# Shaping a nanobody against ribonuclease VapC

The starting design is a nanobody that sits across helices and neighboring loops of ribonuclease VapC, using all three CDR loops and part of its framework. Every structure and binding change described here comes from computation, not from experiment.

Target sequence: MIVLDTSALLDFLIGRPQKPRLLSRIAEDADLHAPHLIDVEALHALGRLVRTGVVSPERAAEARADAGSLTITRYPLGAMADRVWALRDNLSAYGASFVALAEALAAPLVTCDRRLARVSRHYVDVEAF

Starting nanobody: QVQLQESGGGLVQPGGSLRLSCIASGRTDSIFIMGWFRQVPGKERTFVSGIRWKNDYTYYVNSVKGRFTISRDRAKNTVYLQMNSLKPEDTAVYYCAAFILRGGRIYWGQGTQVTVSS

Backbone model:
Amino acid sequence: MIVLDTSALLDFLIGRPQKPRLLSRIAEDADLHAPHLIDVEALHALGRLVRTGVVSPERAAEARADAGSLTITRYPLGAMADRVWALRDNLSAYGASFVALAEALAAPLVTCDRRLARVSRHYVDVEAF
Amino acid sequence: QVQLQESGGGLVQPGGSLRLSCIASGRTDSIFIMGWFRQVPGKERTFVSGIRWKNDYTYYVNSVKGRFTISRDRAKNTVYLQMNSLKPEDTAVYYCAAFILRGGRIYWGQGTQVTVSS
Repeated sequence: MIVLDTSALLDFLIGRPQKPRLLSRIAEDADLHAPHLIDVEALHALGRLVRTGVVSPERAAEARADAGSLTITRYPLGAMADRVWALRDNLSAYGASFVALAEALAAPLVTCDRRLARVSRHYVDVEAF
Repeated sequence: QVQLQESGGGLVQPGGSLRLSCIASGRTDSIFIMGWFRQVPGKERTFVSGIRWKNDYTYYVNSVKGRFTISRDRAKNTVYLQMNSLKPEDTAVYYCAAFILRGGRIYWGQGTQVTVSS
């Protein structure tokens, strides 16, 4: 069981930059969990990657289709809202949503965001890639 | 349900080469990534190389970059690992793997032994 954040989801689906340890980690434990927020963040981040020319529109369409096929257990924000608010001095609401879920599930947070990883280690087990 | 069959392992001298093959059969239309893991006795299975099924993007662990080349033939449902400049540290059982997005399943072959010894 792992909580997957948006950075790790996109790096896994797009494959650039190459992160073979992330690929291995998800392949070994495909019981993936995330807040519903991950879907909005993924669309926003993917849209930016297309606009800046980092990812082609065709590559982005493939990533969206693959995200739809990937099994992730999703959780509503309401269950975590009080904890997200409590973390506001150290984490954005976005980052705090993933940390709050990882706390509630007693599961590690998997992320490719080094800044989030650094702060989140104070609260949960973090696996940074 | 995907079935994987490896071939091409064996004994070689340091500096030598081997080519591993893995044929996928069954419901191969949902394969996301195929690749190779290796395992030394008493240690965990570790990633070596992978290739995206639809678009040829490749992955390598740093210790094999420049020496190993992964490729695929979609018409034959086959992935290949060309292993050059082999070192004793490459000695392991090599497992073919296929990752399926739906249900988050990984399928494994039975493994093929690679031994690099003088």

Numbering is sequential along each chain and follows no antibody scheme. In CDR1, F32 rests on target F12, L13 and D66, while I33 and framework F47 meet target L23. CDR2 reaches the target loop around Q18 and the helix bearing R59 and E62. CDR3 spans target F12, A27 and the stretch from D66 to T71.

Each mutant is built on the best design so far, called the template, and compared with it. Swaps always name binder residues.

## CDR3 beside a target helix

What happens when L101->Y puts an aromatic ring in CDR3?

Prediction: The swap is computed to be strongly unfavorable. Leucine fits against target D66, S69 and L70, whereas the tyrosine mutant cannot be placed reliably. The ring may be too large, though there is no trustworthy structure to confirm that.

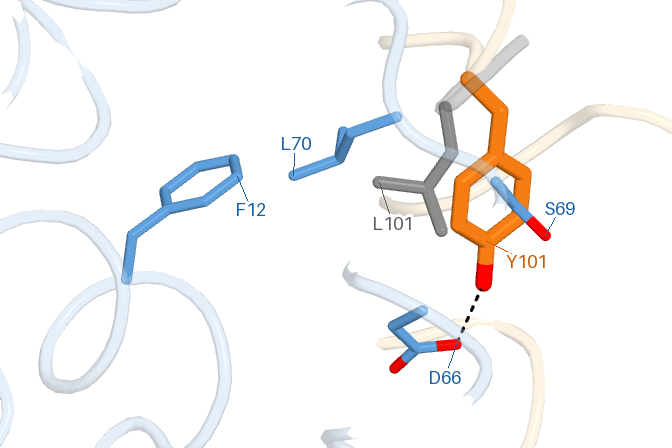
L101->Y near target D66, S69 and L70, with the old side chain gray, the new one orange and target residues blue. These views use one predicted model apiece and draw its polar contacts as dashes; some don't hold up in repeat predictions, and the text doesn't count them.

How does L101->I, which moves the side chain's branch point, compare?

Prediction: Predicted binding is essentially unchanged. Isoleucine covers the same target residues, suggesting that either aliphatic shape suits this spot. The template keeps L101.

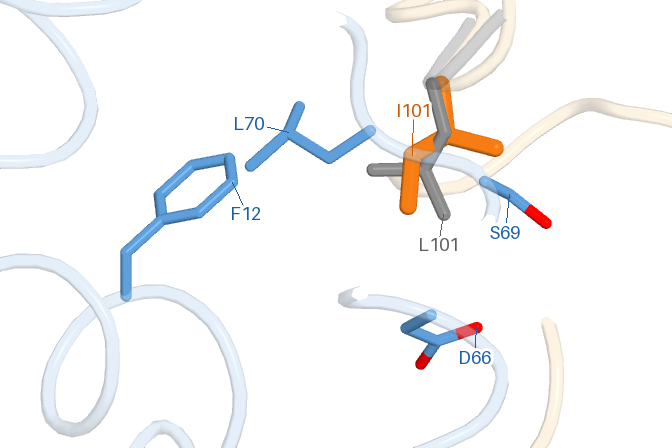
L101->I beside target D66, S69 and L70.

## CDR2 and the flanks of CDR3

What follows from pairing Y59->L in CDR2 with R102->Y in CDR3?

Prediction: This mutant underperforms in silico. In the template, Y59 lies against target G15, Q18 and L23, and R102 only grazes target S69 and T71. The mutant has no dependable pose, so contacts cannot tell us which swap is responsible.

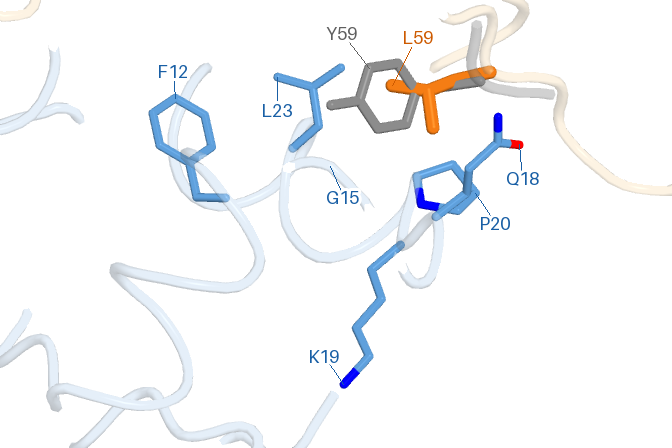
Y59->L with target G15, Q18, P20 and L23.

And what does Y59->L do alone?

Prediction: It comes out about level in silico and is not kept. Leucine retains target Q18 and trades G15 and L23 for P20. By inference, the previous loss comes from R102->Y, alone or in that combination.

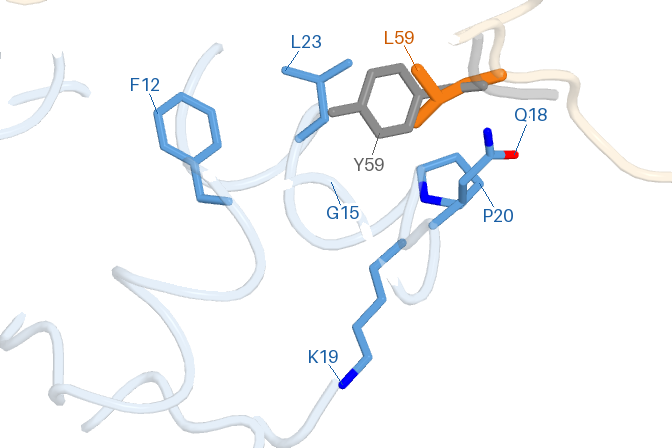
Y59->L among target Q18, K19, P20 and L23.

Does T58->L, a polar-to-hydrophobic swap in CDR2, matter?

Prediction: There is no clear predicted gain or loss, and T58 stays. This position hydrogen-bonds to target Q18 through its backbone, which leucine can do equally well. Elsewhere, binder R52 and Y57 add contacts with target I14 and G15, while binder E44 approaches the similarly negative target E28.

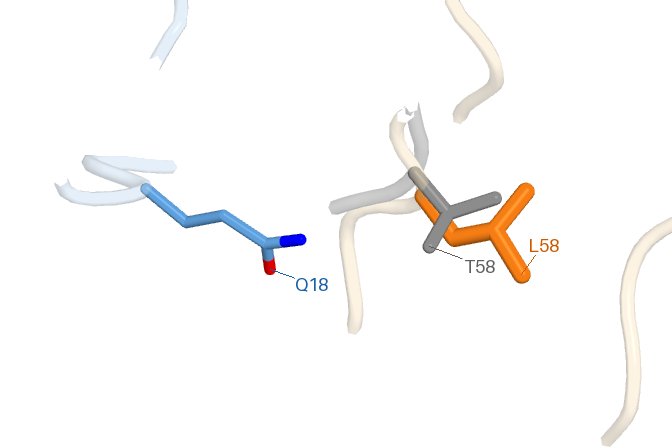
T58->L next to target Q18.

How does the design respond to R52->T in CDR2 with I106->L in CDR3?

Prediction: The pair is computed to be roughly neutral, leaving the template as it is. Threonine gives up arginine's hydrogen bonds to the backbone of target F12 and L13, but also removes a positive charge near target R59. L106 still meets target A27, and binder K54 gains a salt bridge to target D66. These effects may cancel.

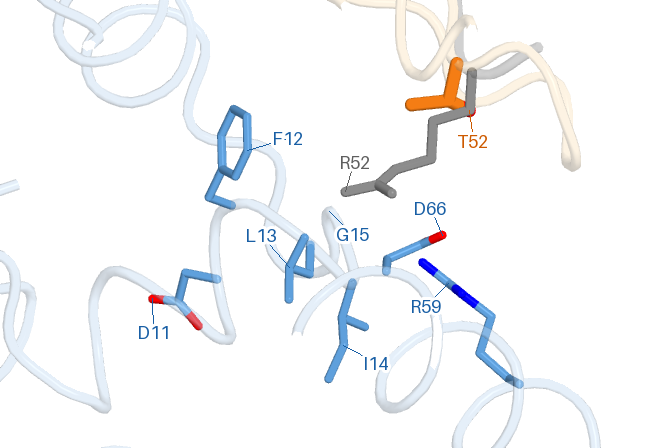
R52->T with target F12, L13, R59 and D66.

## CDR3 between target A30 and T71

What if G104->S adds a small polar side chain to CDR3?

Prediction: The result is a large predicted gain, and this mutant becomes the template. Glycine hardly reaches target A30 and T71. Serine nestles against that alanine and hydrogen-bonds to the T71 backbone, plausibly filling a small gap while satisfying an exposed polar group. Binder F99 also reaches target L70, although binder N55 loses its hydrogen bond to target E62.

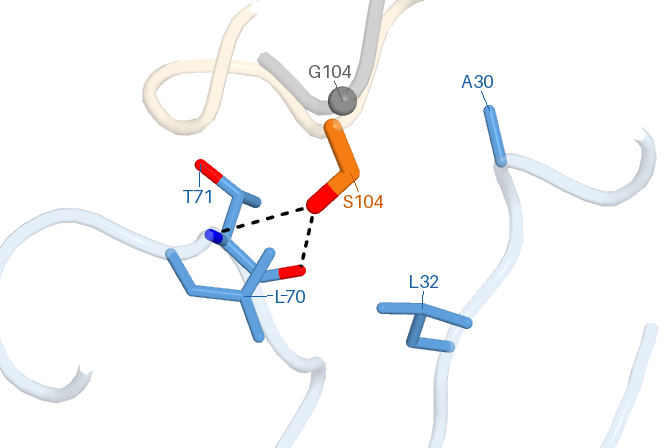
G104->S with target A30, L32, L70 and T71.

On this template, what does I106->L do by itself?

Prediction: Predicted binding is improved, and L106 is carried forward. Leucine keeps the contact with target A27 and extends to E28, perhaps because branching farther from the backbone suits this helix surface. Its earlier neutral showing involved both R52->T and a different template, either of which could mask a benefit.

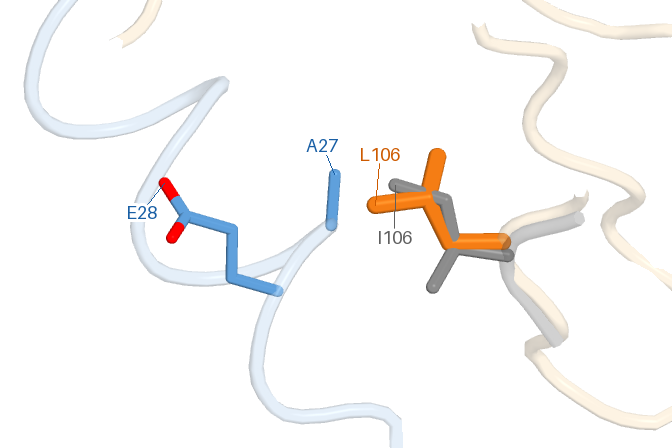
I106->L beside target A27 and E28.

With L106 in place, what is the effect of the reversal S104->G?

Prediction: Reverting is computed to be unfavorable. The hydrogen bond to target T71 disappears and position 104 only brushes target A30. Binder F99 picks up that alanine, apparently without compensating, so serine stays.

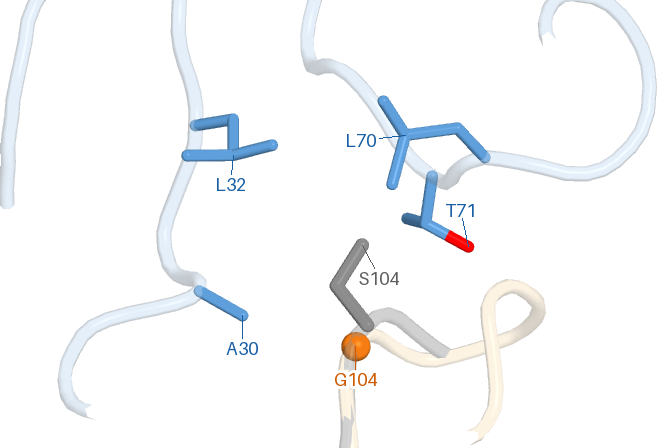
S104->G near target A30 and T71.

How do F99->I, L101->M and S104->F fare together in CDR3?

Prediction: They bring a large predicted loss. I99 lets go of target F12 and L70, M101 keeps its packing but loses a backbone hydrogen bond to target T71, and F104 loses serine's bond to that residue. The new ring touches a broad patch, including target F12, I26 and L70, so wider contact is no guarantee of a better fit. No single swap can be blamed.

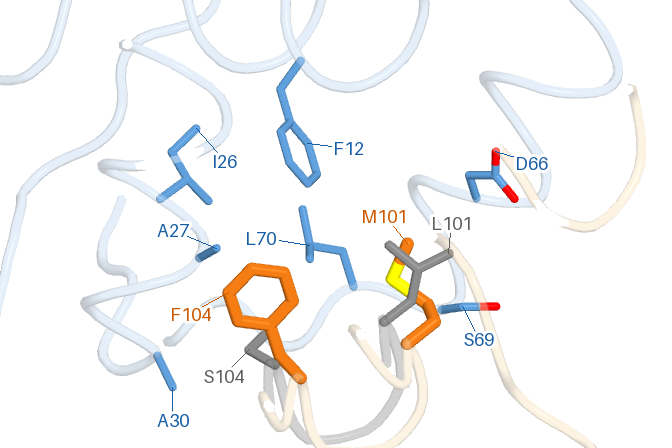
S104->F and L101->M with target F12, I26, A30, D66 and L70.

## CDR2 and CDR3 along the target helices

What comes of K54->P in CDR2 plus L106->W in CDR3?

Prediction: Predicted binding is reduced, and neither swap is kept. Proline cannot make the salt bridge that K54 forms with target D66 in this template. Tryptophan hydrogen-bonds to the backbone of target I26 but gives up E28, and binder F99 loses target A27. Lost charge, a stiffer loop or added bulk could each contribute.

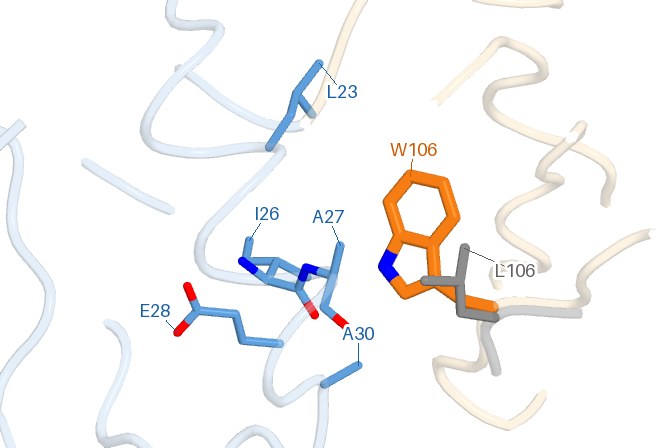
L106->W beside target I26, A27 and E28.

What about N55->R with Y57->T, both in CDR2?

Prediction: This mutant outperforms the template in silico and replaces it. N55 only skims target R59 and E62, while the longer arginine lies along R59 and forms a salt bridge with E62. T57 meets target Q18 in place of G15 and R16. Binder R52 gains a salt bridge to target D66, and binder T58 loses its bond to target Q18. The new charge pairs probably outweigh repulsion from target R59, but the two swaps are not tested separately.

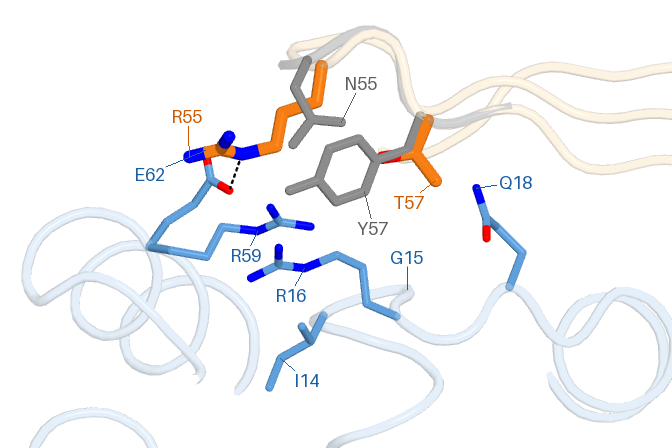
Y57->T and N55->R with target R16, Q18, R59 and E62.

## The CDR3 turn and CDR1

How does CDR3 take G103->Y together with S104->T?

Prediction: The pair gives a predicted loss. Threonine preserves the hydrogen bond to target T71, but Y103 loses glycine's backbone bond to it. Binder L101 and R102 also lose their backbone pairing with target T71 and S69. The turn may need glycine's flexibility, although threonine's extra methyl could also disturb it.

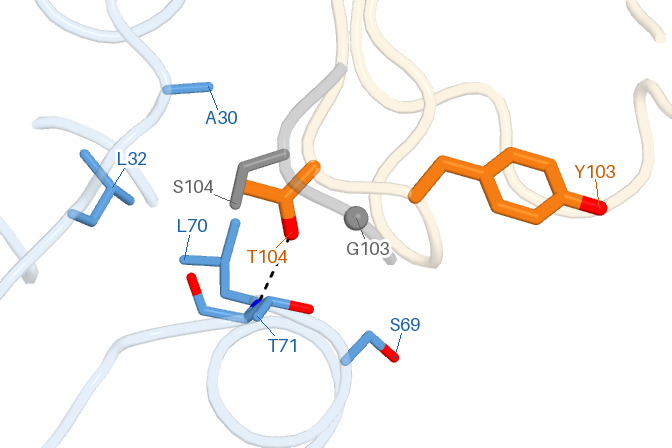
S104->T and G103->Y with target A30, S69, L70 and T71.

What does the hydrophobic swap S104->L do?

Prediction: Predicted binding is sharply reduced, so the template stands. Leucine touches target A30 and L32, but the hydrogen bond to target T71 is gone, and binder F99 loses target L70. The site appears to prefer a small hydroxyl-bearing residue to hydrophobic bulk.

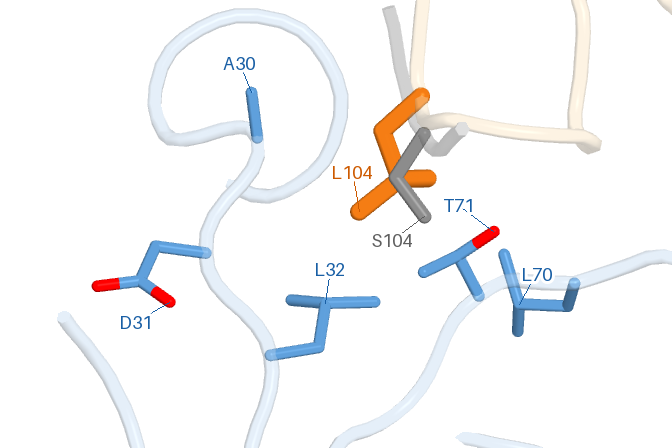
S104->L among target A30, L32, L70 and T71.

What results from S30->A and I33->V in CDR1, with R102->K in CDR3?

Prediction: The combination is computed to be favorable and becomes the template. Binder residue 30 has no lasting target contact before or after, V33 still meets target L23, and K102 keeps the backbone bond to target S69. The contacts do not explain this gain, and no swap can be singled out.

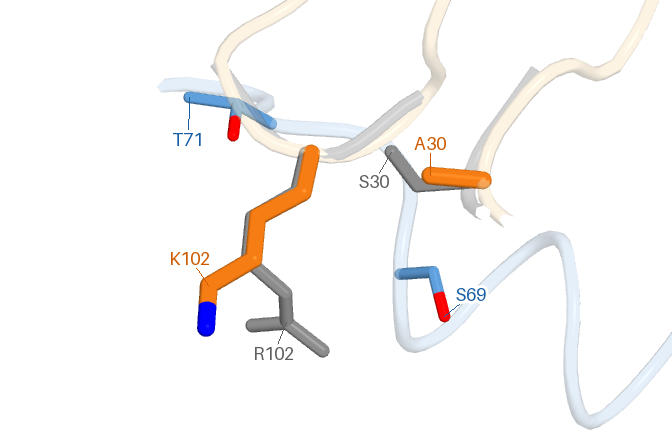
R102->K and S30->A, shown with target S69 and T71.

## The whole interface

That mutant is the best design overall and far outperforms the start in silico, with a confidently modelled interface. It carries S30->A, I33->V, N55->R, Y57->T, R102->K, G104->S and I106->L.

Final nanobody: QVQLQESGGGLVQPGGSLRLSCIASGRTDAIFVMGWFRQVPGKERTFVSGIRWKRDTTYYVNSVKGRFTISRDRAKNTVYLQMNSLKPEDTAVYYCAAFILKGSRLYWGQGTQVTVSS

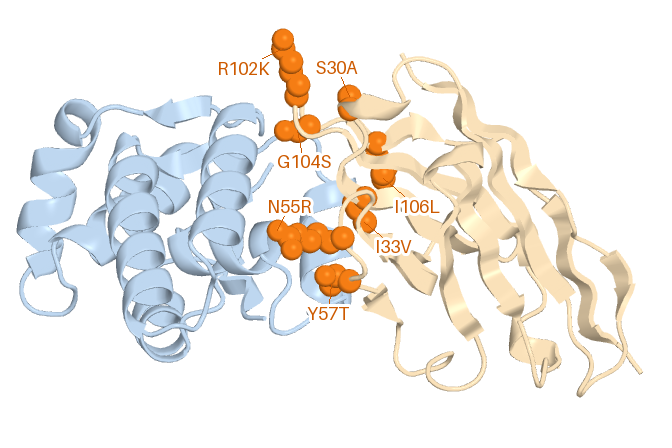
The final complex, with the target pale blue, the binder pale orange and side chains that differ from the start as orange spheres.

The predictions favor a binder whose CDR3 backbone, at positions 101 to 103, hydrogen-bonds to target S69 and T71. The clearest side-chain preference is serine at 104, followed by leucine at 106 against target A27 and E28. Position 101 accepts leucine or isoleucine.

Around this loop, the favored design covers target F12, L13, L23 and A27 with hydrophobic binder residues F32, V33, F47 and F99, though none is tested alone. In CDR2, arginines at 52 and 55 pair with target D66 and E62, while positions 58 and 59 tolerate leucine.

The predictions argue against tyrosine at binder position 101 and glycine or leucine at 104. With less certainty, because the swaps come in groups, they also discourage aromatic residues at 102 to 104, tryptophan at 106 and proline at 54.